# Designing a minibinder for a putative TCTP from Oxymonadida

The target is a putative translationally controlled tumor protein (TCTP) from Oxymonadida, possibly a single domain of it.

Target sequence: MRIYKDIFTNDEMCSDAFPLKLISSVVMEIEAKMIKEGVGDIDIGANPSSEEAEDAIQDDVVMVNNVISVFHLQETPFDKKSFMTYIKAYMKRIKEYLEKNKPERVAGFMADIQDFVKDILKRFDDFQFFTGEQMDPEAGIAIMFYKEDGITPYFYFFRDGLKEEKY

The binder is a helical miniprotein of 84 residues.

Starting binder sequence: SMEEEVREFMRKLLEILENNLKKKRQVIRMIQEFIEKLNEYAKGETEEEAYQRPRYQLLLLKIIKEYRRNKEVAIRIIEEFLAQ

Predicted structure:
């Protein structure tokens, strides 16, 4: 199993324990799903009538995104303008990192990242944005969206902002 | 300015936390409402303000997160912000 950590904060962002696809040289796509987070005391709530207990159990079921839950991703309030200022600074930070540590990646990153950012901006309202657990405003993000089924959540990650560790 | 308003909110928040002036749910709601209020600055903001606004909002979200866990950590975050 590989865990992908933010290169700047070392936050665990995702892993290949989830369906993973490289959709370009710069973007990893992770398939998530909504799962039941067991609510404590459901059995305690098995209460004075079976009808009320069944309704209470149904009302107490919490659905959570499994990637958000496992990696403690924290939603950040971007609008289009704040995202543009963030991504401009972040791309510069990644480019500087690559120039020092992986100079062969610089050209590919710069060539492909612009088209991805343009697509995000074009469909901006389709996305929700998350930081890693440390909530560092200058580090990498996870970008959540849904495809045509409207049910299965997906995440984009910037591949060059992640480092993999094998476990 | 947005910075002045954030600093004033942080001073108010620090006083509330240090003196237990509001219940935990009320404090969290107050912070959430201020985070949303900061979005009103998007209209007509400078490039520097657009850079800082999500940073203030993220700091406030972090304060909520730490306040749910440990009030003293939240107080330290506020104090460090105000000391700058």
């Amino acid at each position: 199993m590989r865990i992908y950590k933010d290169i700047f904060t070392n936050d665990e962002m995702c892993s290949d324990a989830f369906p993973l696809k490289l959709i370009s040289s710069v973007v990893m796509e992770i398939e998530a799903k909504m799962i039941k987070e067991g609510v404590g005391d459901i059995d305690i709530g098995a209460n004075p009538s079976s009808e009320e207990a069944e309704d209470a159990i149904q009302d107490d079921v919490v659905m959570v995104n499994n990637v958000i839950s496992v990696f403690h991703l924290q939603e950040t309030p971007f609008d289009k303008k704040s995202f543009m200022t963030y991504i401009k600074a972040y791309m510069k930070r990644i480019k500087e990192y690559l120039e020092k540590n992986k100079p062969e990646r610089v050209a590919g990153f710069m060539a492909d990242i612009q088209d991805f950012v343009k697509d995000i901006l074009k469909r901006f309202d389709d996305f929700q944005f998350f930081t890693g657990e440390q909530m560092d405003p200058e580090a990498g993000i996870a970008i959540m969206f849904y495809k045509e089924d409207g049910i299965t959540p997906y995440f984009y990650f910037f591949r060059d902002g992640l480092k993999e560790e094998k476990y | 300015s947005m910075e002045e308003e954030v600093r004033e909110f942080m001073r108010k928040l620090l006083e509330i936390l240090e003196n237990n002036l509001k219940k935990k749910r009320q404090v969290i709601r107050m912070i959430q409402e201020f985070i949303e209020k900061l979005n009103e600055y998007a209209k007509g903001e400078t490039e520097e303000e657009a850079y800082q606004r999500p940073r203030y909002q993220l700091l406030l979200l972090k304060i909520i997160k730490e306040y749910r866990r440990n009030k003293e950590v939240a107080i330290r975050i506020i104090e460090e912000f105000l000391a700058q």

The target's site combines a helical stretch, K81 to K88, with loop residues from H72 to D79 and T131 to P137. Nothing here has been made or tested: all structures and outcomes are computed. Mutations are always in the binder, and each design is compared with the working design, the best so far. The starting binder has no reliably predicted position on the target.

## The binder's helices

Q: E40 in helix 2 and R76 in helix 4 have no established contacts. Do E40S and R76E together weaken predicted binding?

A: No, it is about unchanged. Neither new residue touches the target consistently, which may explain the indifference. The starting sequence remains the working design.

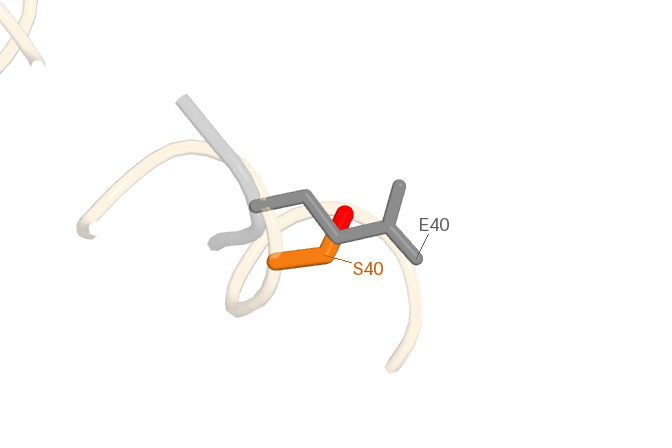
Close-up of E40S, with the old side chain gray and the new one orange; target residues, blue in these close-ups, are too distant to appear. The close-ups each come from a single predicted structure, whose polar contacts are dashed; a bond that most other predictions lack is treated as absent in the text.

Q: L61 in helix 3 also has no known partner. Can L61D be regarded as beneficial?

A: No, it is predicted to be detrimental and is dropped. The binder still finds no settled position, so contacts offer no explanation, though aspartate generally suits helices poorly.

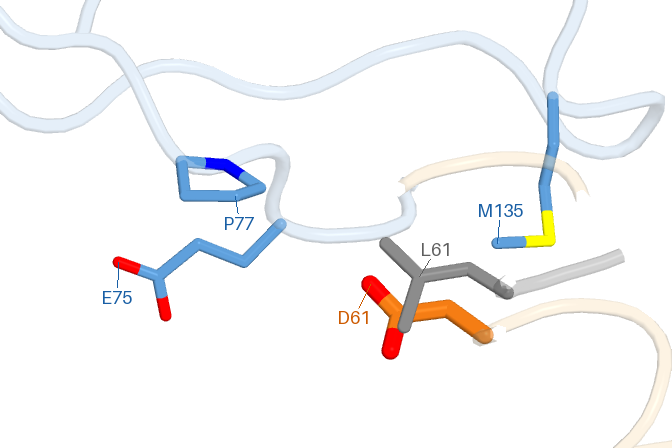
L61D with target residues E75, P77 and M135.

Q: L58 lies a turn earlier, likewise without assigned contacts. Would L58Y leave the binder binding any differently?

A: Yes, more weakly in the prediction. Placement stays uncertain, leaving the cause unclear, and leucine is retained.

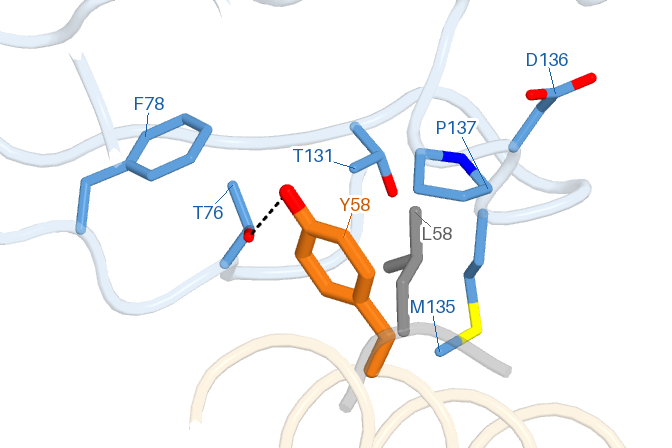
L58Y with target residues including F78, T131, M135 and P137.

Q: K65 and R69, further along helix 3, have no defined partners either. Is binding preserved, improved or reduced following K65Y and R69K?

A: Predicted binding improves, and this becomes the working design. The binder now has a defined position: Y65 rests against target Q74 and E133 and hydrogen-bonds to E133, which K69 just grazes. Tyrosine offers both a broad ring and a hydroxyl, plausibly suiting this polar loop surface, but the two mutations share the credit.

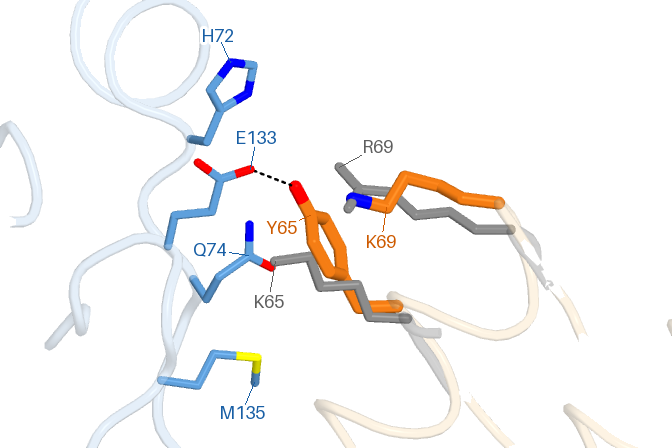
K65Y and R69K with target residues H72, Q74, E133 and M135.

## Helix 3 and the loop before it

Q: Binder loop residue E45 lies against target K81 and makes a backbone hydrogen bond with it. R55 in helix 3 touches target P137 and forms a salt bridge with E138. Do E45D and R55K make this a weaker binder?

A: Yes, it is predicted to be weaker, and both are discarded. D45 keeps the hydrogen bond but loses the packing, perhaps because it is shorter. K55 retains the salt bridge and touches P137 and E138, while binder Y51 gains contact with target T85. Conserving charge is evidently not enough.

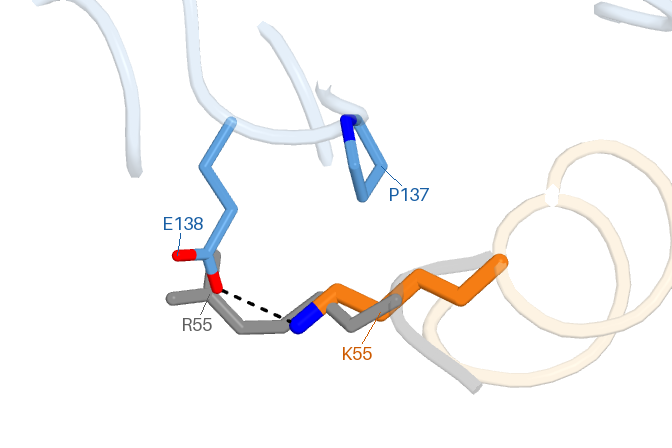
R55K with target residues P137 and E138.

Q: In helix 3, R53 forms a salt bridge with target D79, and L61 brushes target E75, P77 and M135. K62 lies against M135 and hydrogen-bonds to the backbone of target Q134. Can R53P, L61M and K62A be regarded as beneficial?

A: No, the modelled effect is severely detrimental, and none is kept. The binder no longer docks reliably. Proline removes a charge and may distort the helix, while alanine cannot replace lysine's hydrogen bond, but the blame cannot be apportioned.

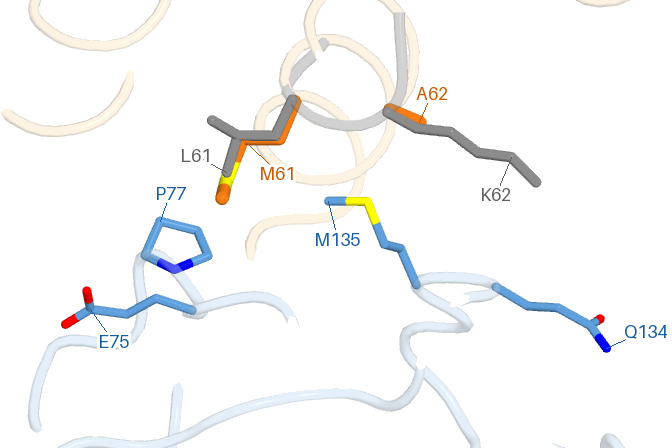
L61M and K62A, overlaid on the earlier design's pose, with target residues E75, P77, Q134 and M135.

Q: L61 makes only glancing contact with target E75, P77 and M135. Would L61E alone change binding?

A: Yes, predicted binding is far weaker and the defined position is lost, so leucine stays. Both acids tried here fare poorly, suggesting that negative charge is unwelcome beside the target's acidic E75 and nonpolar P77 and M135.

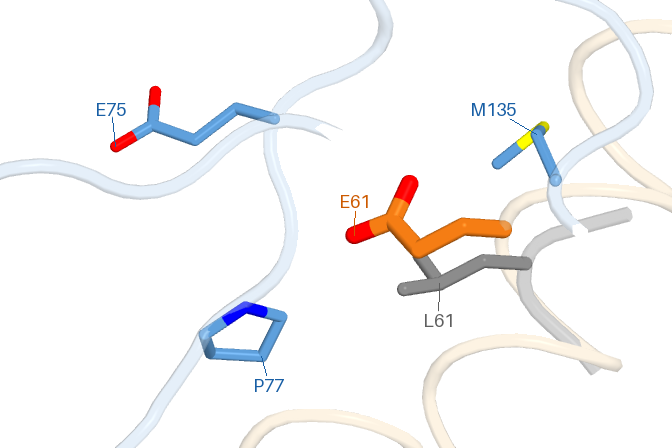
L61E with target residues E75, P77 and M135.

Q: A50, early in helix 3, touches target K81 and makes a backbone hydrogen bond with T85, while R55 meets target P137 and E138. Is binding preserved, improved or reduced following A50V and R55M?

A: It is reduced in the model, and neither is adopted. V50 touches target K81 and S82 without the T85 bond, and M55 keeps only P137. Binder Y51 gains contact with T85, while E45 loses its packing on K81. Branched valine may fit less well than alanine, though the lost salt bridge could also contribute.

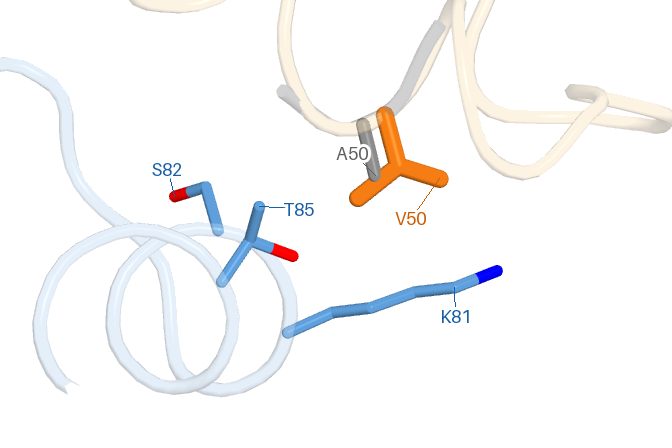
A50V with target residues K81, S82 and T85.

Q: E45 meets target K81, P54 in helix 3 rests on target F78 and S82, and R55 meets P137 and E138. Do E45W, P54V and R55F weaken binding?

A: No, predicted binding is stronger, and all three enter the working design. W45 keeps just the backbone bond to K81, V54 adds target P77 to its contacts, and F55 lies against P137 without a salt bridge. Binder E47 now engages target K81, M84 and T85, while A50 and Y51 lose their hydrogen bonds to target T85 and E138, respectively. Better nonpolar packing may outweigh the lost polar contacts, although no single mutation can be credited.

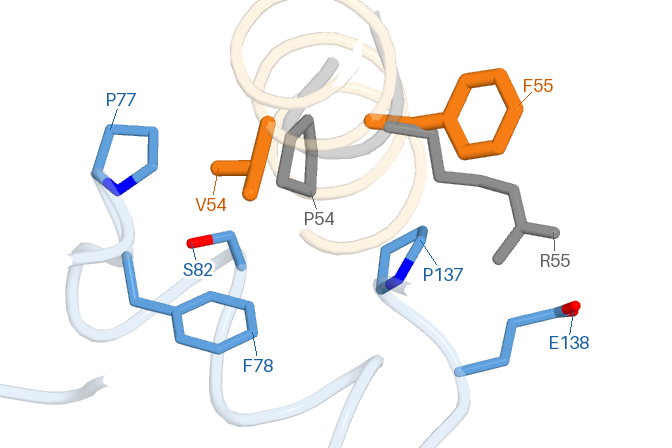
P54V and R55F with target residues P77, F78, S82, P137 and E138.

## Contacts around the target's loops

Q: K62 hydrogen-bonds to the backbone of target Q134 and lies along M135. Can K62V be regarded as beneficial?

A: No, it is computed to be highly detrimental, and lysine is retained. No dependable docked position remains. Short, nonpolar valine probably cannot replace a long chain that both covers methionine and donates a hydrogen bond.

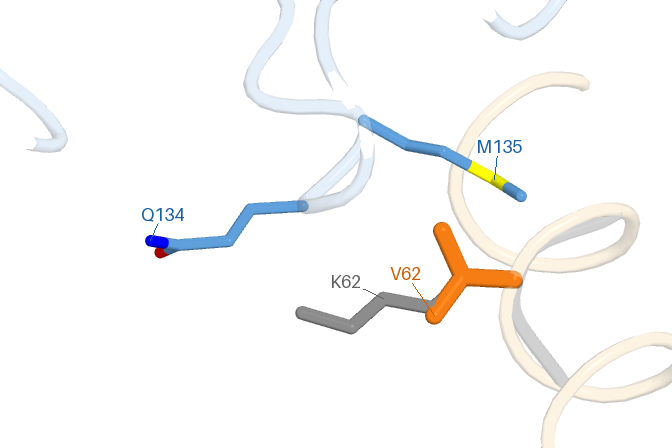
K62V, overlaid on the earlier design's pose, with target residues Q134 and M135.

Q: W45 makes a backbone bond with target K81, V54 touches P77, F78 and S82, and Y65 covers Q74, E133 and M135, hydrogen-bonding to E133. Would the reversions W45E, V54P and Y65K alter binding?

A: Yes, the binder is expected to bind much more weakly, and the working design stands. Its placement becomes uncertain. Losing packing at both 54 and 65 is a plausible cause, but the three effects are entangled.

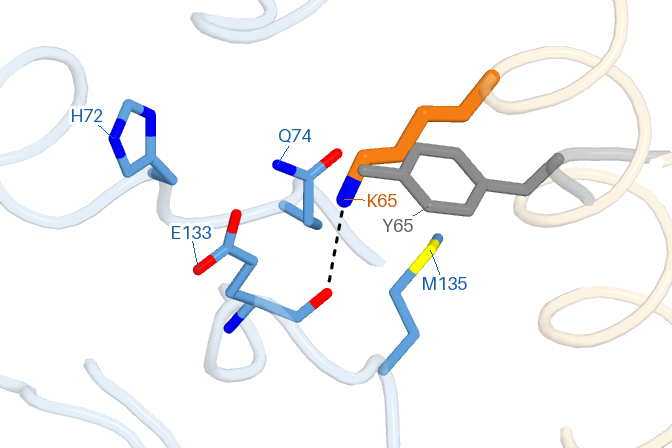
Y65K with target residues H72, Q74, E133 and M135.

Q: Besides W45's backbone bond with target K81, Q57 in helix 3 rests on target P77. Is binding preserved, improved or reduced following W45H and Q57R?

A: Predicted binding is sharply reduced, and the pair is set aside. The binder has no settled position. Histidine could still make a backbone bond, so bulky, charged arginine beside P77 is a suspect, though an unproven one.

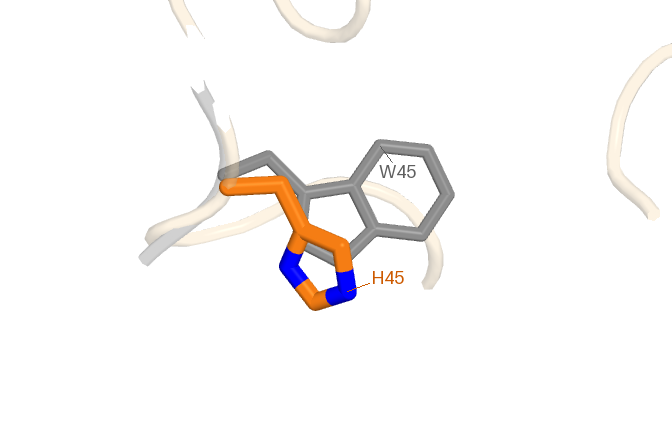
W45H, with no target residue near enough to be drawn.

Q: V54 meets target P77, F78 and S82, and Y65 meets Q74, E133 and M135. With W45 left in place, do V54P and Y65K make a weaker binder?

A: Yes, far weaker by prediction, so neither is carried forward. Docking is again unreliable, and W45 does not rescue it. Earlier designs dock with P54 when Y65 is present, which points toward the loss of tyrosine without isolating it.

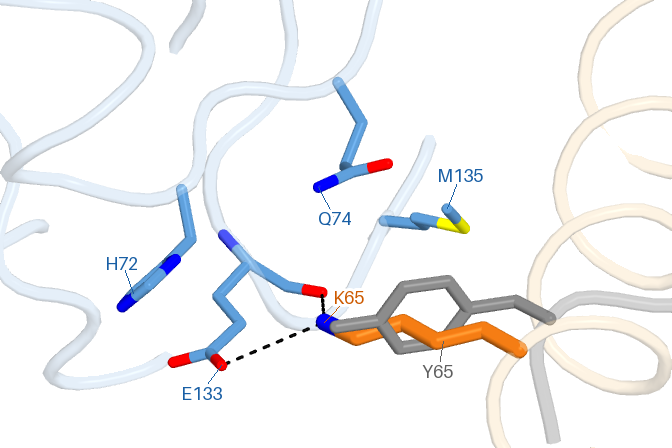
Y65K with target residues H72, Q74, E133 and M135.

Q: R53 pairs with target D79, K62 meets Q134 and M135, and Y65 meets Q74, E133 and M135. Can R53F, K62M and Y65N be regarded as beneficial?

A: No, they are predicted to be very detrimental and are rejected. No clear binding position emerges. The design gives up a salt bridge, lysine's hydrogen bond donor and an aromatic ring at once, and any of these could matter.

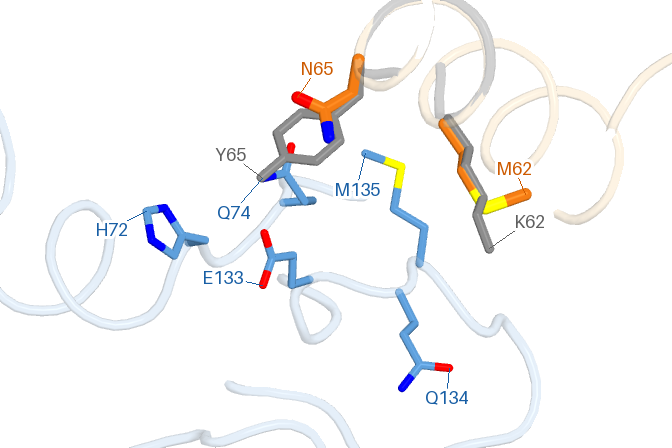
Y65N and K62M, overlaid on the earlier design's pose, with target residues H72, Q74, E133, Q134 and M135.

Q: V54 sits against target P77, F78 and S82. Would V54W leave the binder binding any differently?

A: Yes, far more strongly in the model, and it joins the working design. W54 keeps those contacts, reaches target Y86 and P137, and hydrogen-bonds to T76. Binder L58 gains contact with target M135, and L61 with P77, while binder Y51 gives up F78, S82 and its bond to the P137 backbone. The large indole ring apparently fills a hollow between the target's helix and loops that proline and valine only partly occupy.

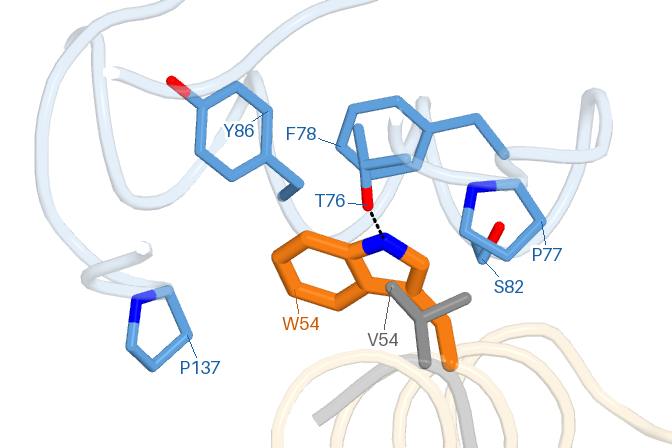
V54W with target residues T76, P77, F78, S82, Y86 and P137.

Q: L58 nestles against target T131, M135 and P137. Is binding preserved, improved or reduced following L58F?

A: Computed binding is reduced, so leucine remains. F58 keeps M135 and P137 but trades T131 for target D136. Binder K62 gains a bond to the M135 backbone, while W54 loses touch with target Y86. With tyrosine also unfavorable earlier, an aromatic ring may be too bulky here.

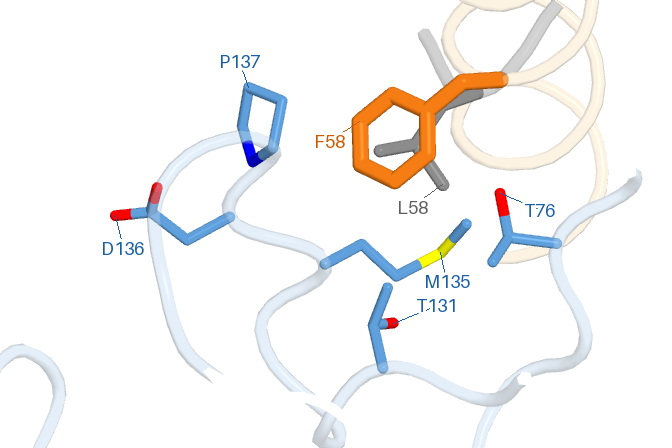
L58F with target residues T76, T131, M135, D136 and P137.

## Facing the target's helix

Q: E47, at the start of helix 3, lies against target K81 and M84, makes a backbone hydrogen bond with T85 and forms a salt bridge with K88. Does E47F weaken binding?

A: No, predicted binding is about the same, and the working design keeps E47. F47 retains the packing but neither polar interaction, suggesting that those add little or that the ring compensates.

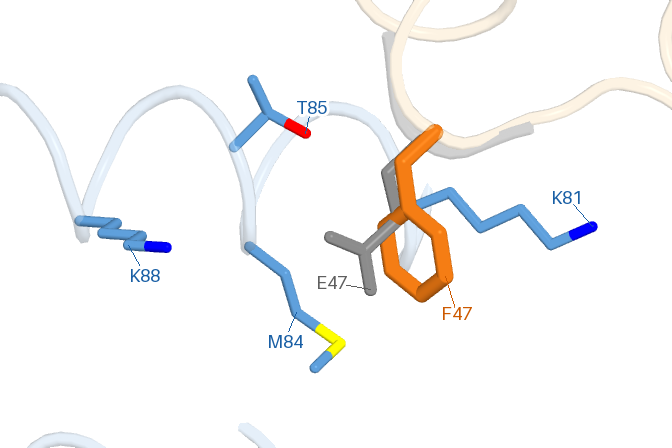
E47F with target residues K81, M84, T85 and K88.

Q: E47 contacts target K81, M84 and T85, and its negative charge pairs with K88. Can the charge reversal E47K be regarded as beneficial?

A: No, it is predicted to be inconsequential and is not adopted. K47 keeps the packing and backbone bond without the salt bridge. All three residues tried here touch K81 and M84, so that contact may matter more than charge.

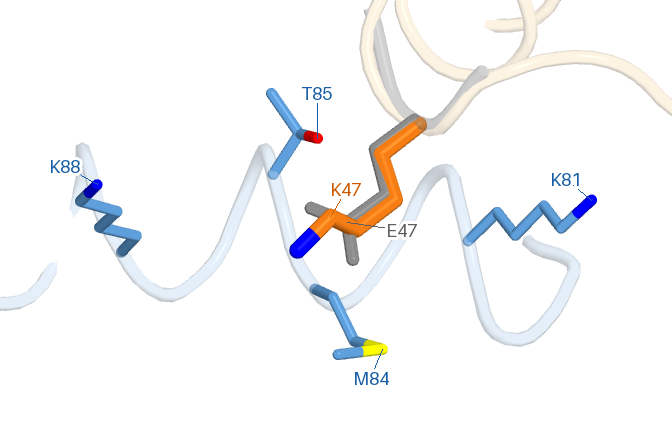
E47K with target residues K81, M84, T85 and K88.

## The whole interface

The best design carries E45W, P54W, R55F, K65Y and R69K. It has a confidently modelled interface and is predicted to bind far better than the starting sequence.

Final binder sequence: SMEEEVREFMRKLLEILENNLKKKRQVIRMIQEFIEKLNEYAKGWTEEEAYQRWFYQLLLLKIIYEYRKNKEVAIRIIEEFLAQ

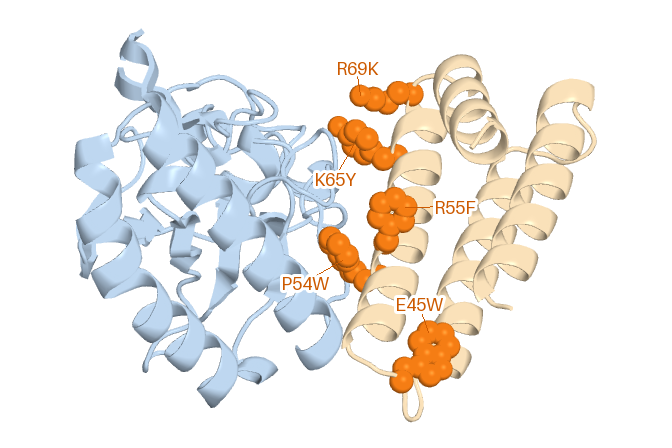
The final complex, with the target pale blue, the binder pale orange and side chains that differ from the start as orange spheres.

The predictions favor a binder that lays one helix across the target's helix and both loops. The clearest gain comes from tryptophan at binder position 54, packing among target P77, F78, S82, Y86 and P137 and hydrogen-bonding to T76. Beside it, leucine suits position 58, against target T131, M135 and P137, and position 61, against P77. Position 62 appears to need a long hydrogen bond donor such as lysine for the target's Q134 backbone. Tyrosine at 65 is favored against target Q74, E133 and M135, with binder K69 forming a salt bridge to E133.

Binder W45, A50, R53, F55 and Q57 are worth retaining, though they are only ever changed in combination, whereas position 47 tolerates acidic, basic and aromatic side chains. The predictions argue against acids at 61, aromatic rings at 58, valine at 62, and combinations that remove Y65.